# Designing an antibody Fv against a Streptomyces DUF1508 domain-containing protein

Target (residues unprefixed): MTVTKDVDGADGGERPDTSGARCRIDVDADGAYSWRVVAQNGRVVAVSARPYGEYGHCRSAFETLCRDHAELAGAVQHTAGGNGWMWLLRDAAGGVVAVSARPYERHSTCRAAWQRFRALLTDMVEVTGSCP

Starting Fv (heavy H:, light L:, each numbered sequentially): VH: QVQLQESGPGLVKPSETLSLTCTVSGGFISRDYWSWVRQPPGKGLEWIGYIDDSRNTYYNPSLKSRLTISVDMSKSQFSLTLSSATAADTAVYYCARSSPELPPGTIDYWGQGTLVTVSS VL: DIVMTQSPLSLPVTPGEPASISCRSSQSAGYPDRPQRLAWYLQKPGQSPQLLIYLMLLRFSGVPDRFSGSGSGTDFTLKISRVEAEDVGVYYCMQIRYKSNTFGQGTRLEIK

Predicted complex (target, then binder):
Amino acid sequence: MTVTKDVDGADGGERPDTSGARCRIDVDADGAYSWRVVAQNGRVVAVSARPYGEYGHCRSAFETLCRDHAELAGAVQHTAGGNGWMWLLRDAAGGVVAVSARPYERHSTCRAAWQRFRALLTDMVEVTGSCP
Amino acid sequence: QVQLQESGPGLVKPSETLSLTCTVSGGFISRDYWSWVRQPPGKGLEWIGYIDDSRNTYYNPSLKSRLTISVDMSKSQFSLTLSSATAADTAVYYCARSSPELPPGTIDYWGQGTLVTVSS
Amino acid sequence: DIVMTQSPLSLPVTPGEPASISCRSSQSAGYPDRPQRLAWYLQKPGQSPQLLIYLMLLRFSGVPDRFSGSGSGTDFTLKISRVEAEDVGVYYCMQIRYKSNTFGQGTRLEIK
Repeated sequence: MTVTKDVDGADGGERPDTSGARCRIDVDADGAYSWRVVAQNGRVVAVSARPYGEYGHCRSAFETLCRDHAELAGAVQHTAGGNGWMWLLRDAAGGVVAVSARPYERHSTCRAAWQRFRALLTDMVEVTGSCP
Repeated sequence: QVQLQESGPGLVKPSETLSLTCTVSGGFISRDYWSWVRQPPGKGLEWIGYIDDSRNTYYNPSLKSRLTISVDMSKSQFSLTLSSATAADTAVYYCARSSPELPPGTIDYWGQGTLVTVSS
Repeated sequence: DIVMTQSPLSLPVTPGEPASISCRSSQSAGYPDRPQRLAWYLQKPGQSPQLLIYLMLLRFSGVPDRFSGSGSGTDFTLKISRVEAEDVGVYYCMQIRYKSNTFGQGTRLEIK
């Protein structure tokens, strides 16, 4: 129920509550598939760290991330320019699987952002991780 | 700790095939991306290609028609062949690793390099 | 094909002074709203290249904090806040894409 289509543009109707972020899978000019998580406000909060050659592989990778989110290790890193923080999410073997879409001004904000991202993954597992 | 060692003939005749092998020790070849990069004497770095963790290969378009990169898991080796060699292929050839601890495609470790001269 | 253009190609620097190296991509390598996959490398005389900066912004382990990276879109910069003698060498940017990677032509940093 987290992904809905607007069936009309009527101002009097409310869109169904999507209750969180959505996963989008894109293909670029190189033919690479990647996923991104878009918050309710339209901001991209997380992106795949890896490109994928096929849509199905990309979708399966995101679904695995949702199922296994508790096994992932988050790290907050200071940017080299000194004015920001980014988070990286690693699988059990230490491989980077997800990164923050943008730097954050404070370490605490960056840490909170990755914690919120983990919470969003929990919600997406309950809705069976429907990517378009 | 991971180590990379390039090996192969240092001299290749024109029109022959340039062949190099990179031997990997101290790590698992199956998770990393493996790259070849070359540097003609006195010139800059040129990316040749890589093989990803699903064994797909990606090649520099200017070399693609002559180029093969492959992996041999049982020997912990990956290889480069470049057919129809010319003097323009004279360079130091580096094998290189992109570890899973960095975003894919970022080279974090380089071999020592080996000079290959294409000359009659 | 992507072309990475570095400037300057030769950079003489007095020790202790700052240095700045620019790299420009002929095309954006990235997707909208995601980190730029750009790396910086140093090749010291007689050595293999070594990684300095990845994801445009992150310093690799063991790299001194006088090195920093920045940029947006197609324009990227490596800065050295205070050049030391061991910083001599050729600096390369590299744009990382799915099917190919592209090096800039290099910037030779020298002590004058």

All structures and outcomes here are computed predictions, not measurements.

## CDR-L2 and the adjoining framework

For predicted binding, is L:L58Y an improvement or a regression from the starting design?

Prediction: A large regression. L:L58, in CDR-L2, rests against target T79 and M86. With tyrosine, the complex cannot be modelled confidently, perhaps because the larger, polar-tipped ring fits poorly there.

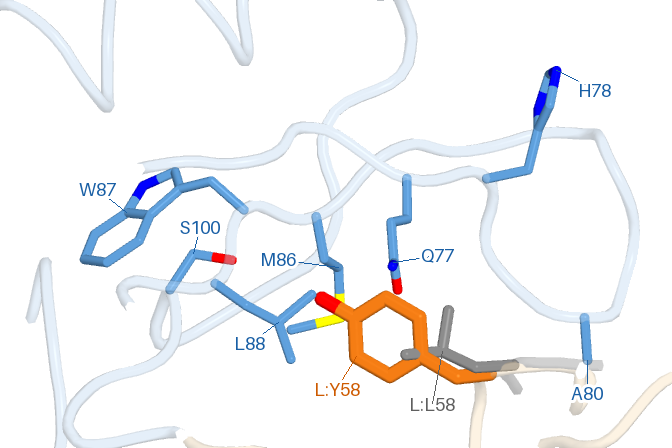
L:L58Y near Q77, M86 and L88, with the old side chain gray, the new one orange and target residues blue. Here and below, any dashes link polar atoms that lie close in one sampled model; the discussion ignores those that don't recur across predictions.

Is any binding penalty expected from L:Y54E?

Prediction: Yes, a heavy one. The framework residue L:Y54 hydrogen-bonds to Q77, and glutamate leaves the binding arrangement uncertain. It can accept hydrogen bonds, but may lack the reach and bulk needed here. The starting design remains the current lead.

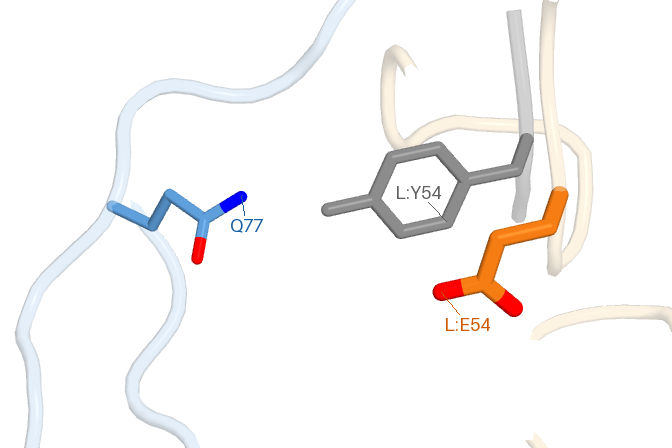
L:Y54E beside Q77.

## The heavy-chain loops, CDR-L1 and CDR-L2

What is the call on H:E101S: keep, cut or indifferent?

Prediction: Keep; modelled binding improves, and this becomes the current lead. Both residues at this CDR-H3 position hydrogen-bond to R90 through their backbone, so the contacts do not explain the gain. Glutamate's negative charge appears unnecessary, even beside an arginine.

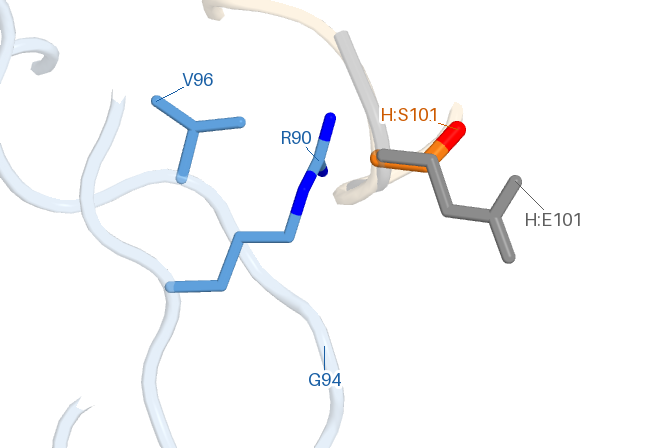
H:E101S with R90, G94 and V96.

Do H:R55G and L:R37Y together improve on the current lead or set it back?

Prediction: A major setback, with no reliable model of the complex. H:R55 in CDR-H2 has no lasting target contact, while L:R37 in CDR-L1 hydrogen-bonds to the A49 backbone. Losing that bond could matter, as could glycine's flexibility, but the trial cannot separate them.

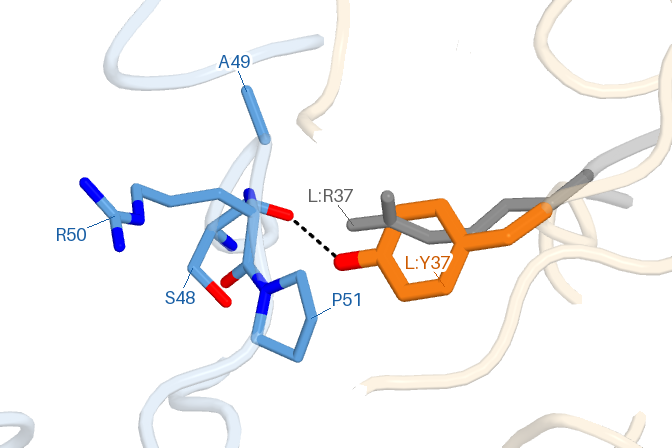
L:R37Y beside S48, A49, R50 and P51.

Does L:L57G carry a predicted binding penalty?

Prediction: Yes, a large one. Glycine keeps this CDR-L2 position's backbone hydrogen bond with A80 but gives up leucine's contact with T79. L:L58 also leaves M86, and the H:R31 salt bridge to D91 breaks. The leucine side chain probably helps seat the whole Fv.

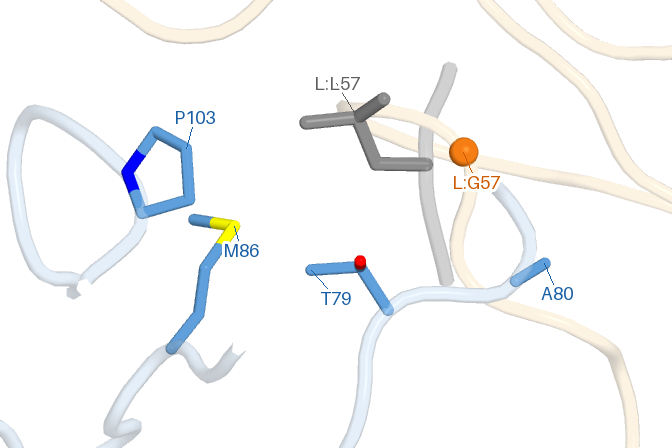
L:L57G with T79, A80, M86 and P103.

Keep, cut or indifferent on H:R31K with L:R37Y?

Prediction: Cut; computed binding is much worse. Lysine in CDR-H1 keeps the charge but loses the salt bridge to D91. The tyrosine lies against A49, R50 and P51 and hydrogen-bonds to the S48 and R50 backbones, yet the salt bridges from H:D53 to R50 and from L:R34 to D26 disappear. New local contacts may come at the expense of others, though neither edit can be blamed individually.

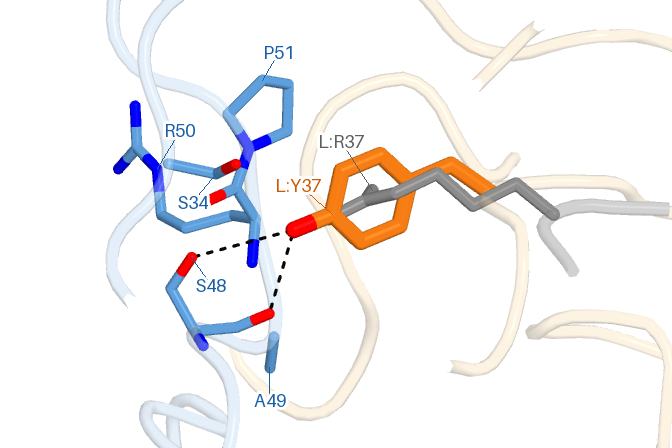
L:R37Y with S48, A49, R50 and P51.

Is L:R37F alone an improvement or a regression?

Prediction: A steep regression. Phenylalanine only grazes S48 and A49, and its side chain cannot replace arginine's hydrogen bond to the A49 backbone. L:D33 also loses contact with V44. Together with the tyrosine trials, this suggests that a flexible, positive side chain suits the position better than a ring.

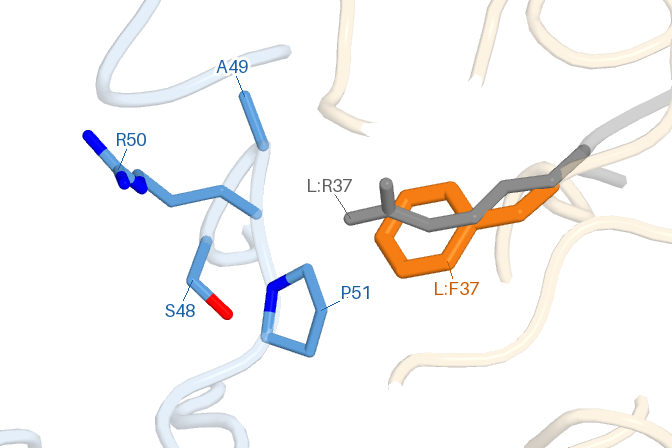
L:R37F near S48, A49, R50 and P51.

Is there an expected cost to H:R31P?

Prediction: Yes, a severe one. Proline makes no persistent target contact, so the D91 salt bridge goes. A new backbone hydrogen bond between H:P100 and G95, and added L:L58 contacts with Q77 and L88, do not compensate. Since lysine also misses D91, arginine's long reach and broad charged tip may both matter.

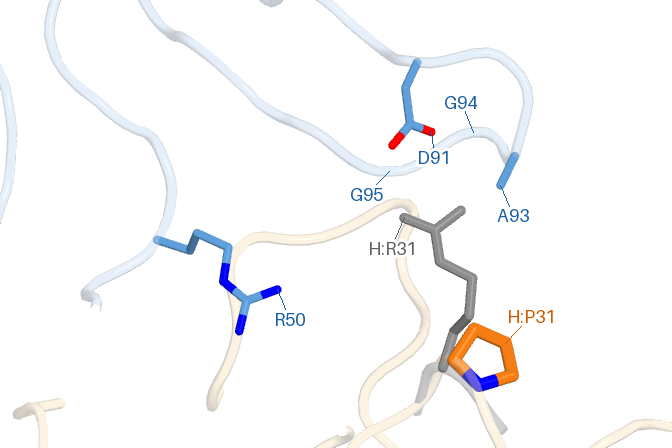
H:R31P near D91, A93 and G94.

## CDR-L3 and other light-chain contacts

What is the call on L:R97D with L:Y98F?

Prediction: Cut; modelled binding falls sharply, and the Fv's placement becomes uncertain. In CDR-L3, L:R97 forms a salt bridge with D30, while L:Y98 lies against A32, P51, Y52 and G53 and hydrogen-bonds to the G53 backbone. Aspartate could repel D30, and phenylalanine lacks the hydroxyl. Either change might be responsible.

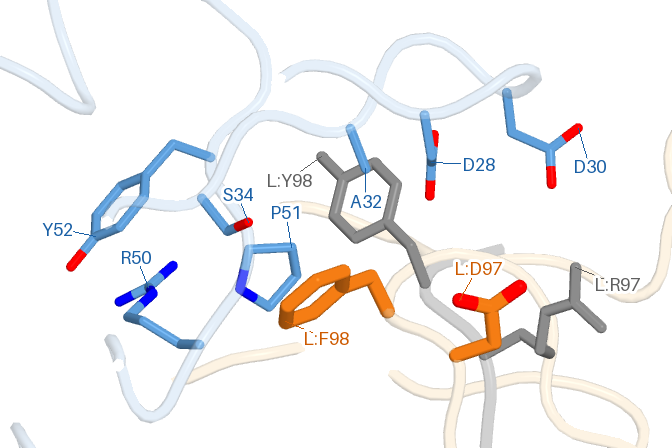
L:R97D and L:Y98F near D30, A32, P51 and Y52.

Does L:Y98D move predicted binding forward or back?

Prediction: Far back, with no trustworthy bound structure. The broad ring covering A32, P51, Y52 and G53 gives way to a short acid. Aspartate probably cannot fill that space, and it adds negative charge near D30.

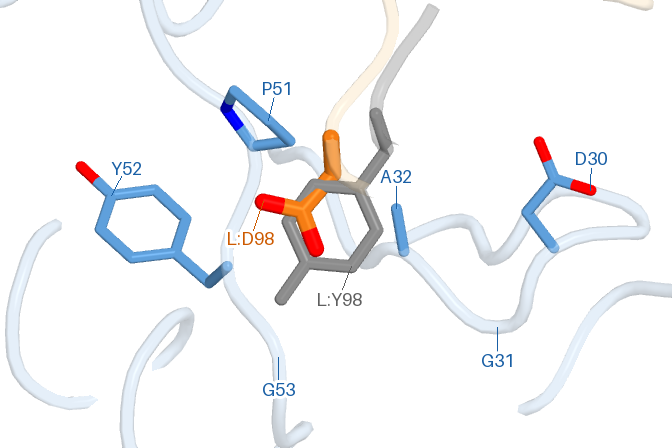
L:Y98D with D30, A32, P51 and G53.

Any predicted binding penalty from L:Y31P with L:R37K?

Prediction: None; the pair is a bonus and joins the current lead. In CDR-L1, proline gives up tyrosine's contact with D26, and lysine trades the A49 hydrogen bond for a light touch on A49 and P51. L:R34 loses its bonds to D26 and S34, and L:P35 leaves M86. Meanwhile, L:L58 and L:R59 gain contacts with Q77, and L:Y98 with G31.

Proline may stiffen the loop while lysine preserves the charge, but neither edit can take the credit alone. Evidently arginine's bond to A49 is dispensable in this combination.

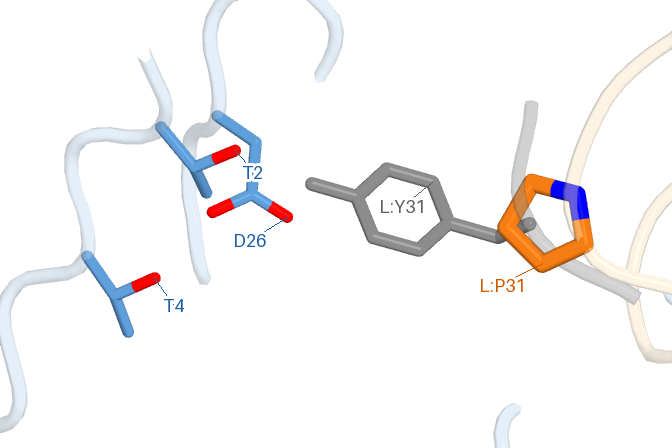
L:Y31P near T2, T4 and D26.

Keep, cut or indifferent on L:Y54G?

Prediction: Cut; computed binding is far worse, and no dependable arrangement emerges. Glycine removes the framework side chain that hydrogen-bonds to Q77. As with glutamate, the likely problem is losing a large ring that positions a hydroxyl toward the target.

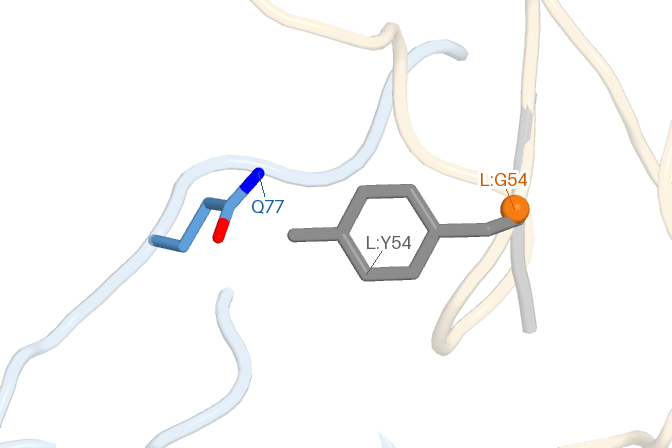
L:Y54G beside Q77, with the variant laid onto the earlier design's pose.

Is L:Y98E an improvement or a regression?

Prediction: A large regression. Glutamate still touches A32 and P51, but loses tyrosine's contacts with D30 and G31 and its hydrogen bond to G53. L:K99 now engages D30, and L:R34 regains its D26 salt bridge, without making up the loss. Both acids fare badly, suggesting this patch needs an uncharged ring.

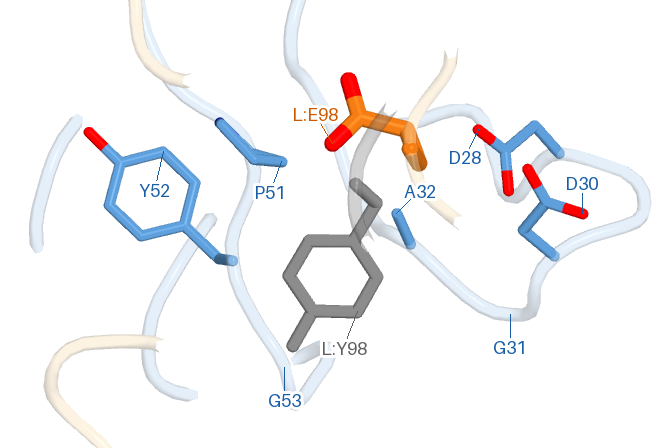
L:Y98E with D30, G31, A32, P51 and G53.

## CDR-H3, CDR-H1 and CDR-L2

Is a binding penalty expected from H:G105F?

Prediction: No; it brings a gain and is carried into the current lead. Glycine at this CDR-H3 position has no consistent target contact, whereas phenylalanine rests against R50, replacing H:P104 there. An aromatic face suits arginine's flat, positive end, which may explain the benefit. H:P103 also picks up A49 and L88, and H:P100 meets G95, although L:P35 loses V99.

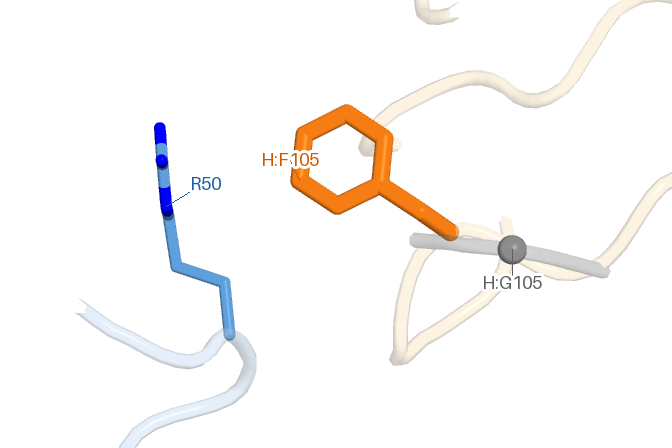
H:G105F beside R50.

What is the call on H:Y33K with L:L58V?

Prediction: Cut; modelled binding drops a long way. H:Y33 in CDR-H1 hydrogen-bonds to R50, while lysine loses that contact and could be repelled by the arginine. Valine only brushes Q77 and M86, where leucine sits against both and T79. H:P103 also leaves V99, and L:R34 leaves V44. Either edit, or both, could cause the drop.

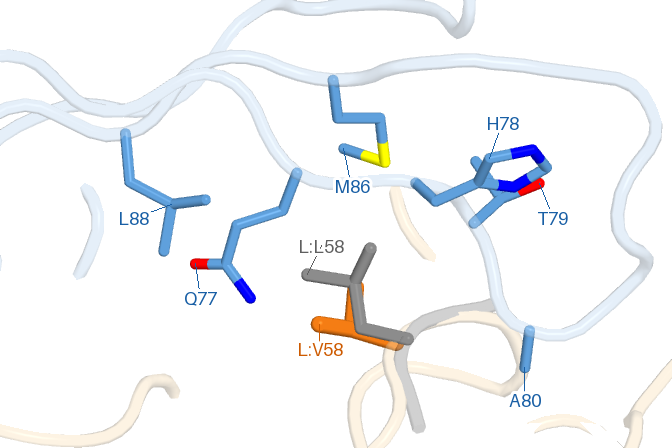
L:L58V with Q77, T79 and M86.

Is H:S101I a step up or down from the current lead?

Prediction: Neither; it performs about on par, so serine stays. The backbone hydrogen bond to R90 persists, though H:P103 loses L88 and V99. With two such different neutral residues tolerated, the backbone seems to supply this position's useful contact.

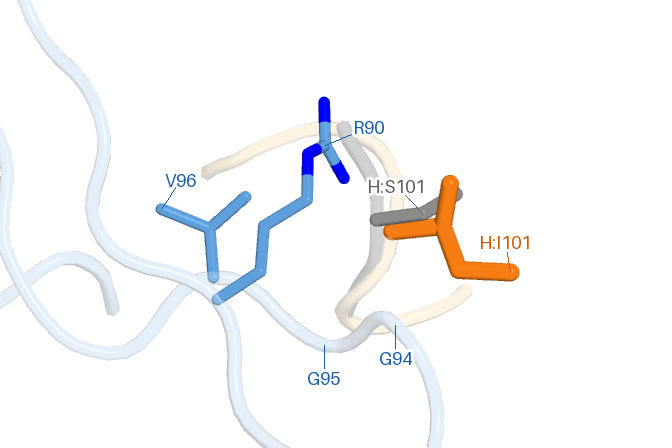
H:S101I with R90, G94, G95 and V96.

Any predicted penalty from L:L58S?

Prediction: Yes, a large one. The Fv adopts a different pose, with serine hydrogen-bonding to the V96 backbone in place of leucine's contacts with Q77, T79 and M86. Tyrosine, valine and serine all accompany steep losses, suggesting that leucine's size and shape matter along with its hydrophobicity.

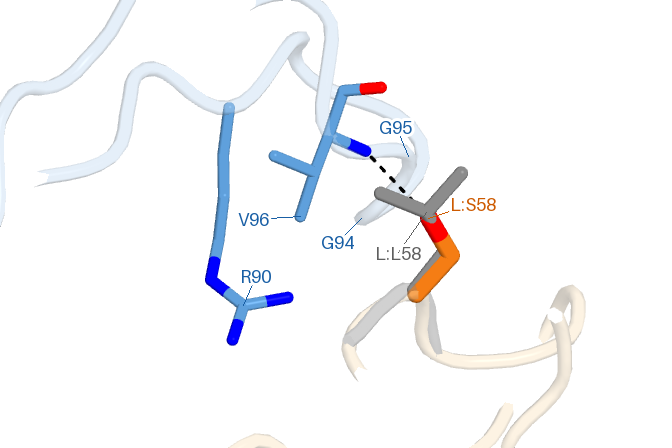
L:L58S near R90, G94, G95 and V96, with the old binder laid onto the new pose.

## The interface as a whole

The best design carries H:E101S, H:G105F, L:Y31P and L:R37K. Its interface is modelled with confidence, and its predicted binding is far better than the starting design's.

Final Fv: VH: QVQLQESGPGLVKPSETLSLTCTVSGGFISRDYWSWVRQPPGKGLEWIGYIDDSRNTYYNPSLKSRLTISVDMSKSQFSLTLSSATAADTAVYYCARSSPSLPPFTIDYWGQGTLVTVSS VL: DIVMTQSPLSLPVTPGEPASISCRSSQSAGPPDRPQKLAWYLQKPGQSPQLLIYLMLLRFSGVPDRFSGSGSGTDFTLKISRVEAEDVGVYYCMQIRYKSNTFGQGTRLEIK

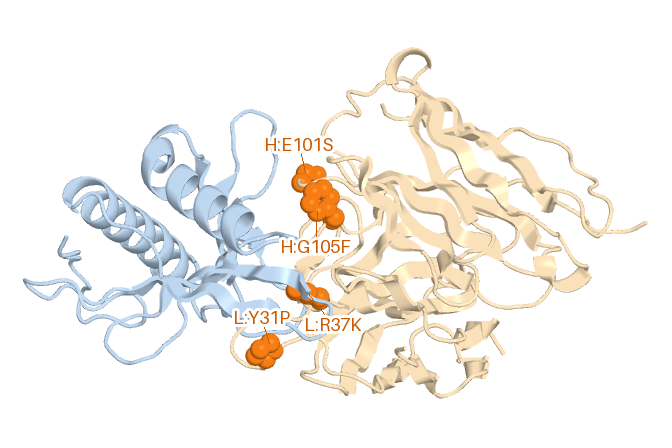
The final complex, with the target pale blue, the binder pale orange and side chains that differ from the start as orange spheres.

What does this target want from a binder?

Around Q77, T79, A80 and M86, the predictions favor tyrosine at L:54 and leucines at L:57 and L:58. At the patch around A32, P51 and G53, they favor tyrosine at L:98. Arginines at H:31 and L:97 meet the acids D91 and D30, although L:97 is never tested alone.

At R50, the favored design adds an aromatic ring at H:105 to the hydrogen bond from H:Y33 and the salt bridge from H:D53. CDR-H3 also supplies backbone bonds to R90 and V96, with a neutral residue preferred at H:101. In CDR-L1, proline at L:31 and lysine at L:37 are favored as a pair.

The predictions argue against acids at L:54 or L:98, rings at L:37, glycine at L:54 or L:57, resizing L:L58 and giving up the D91 salt bridge.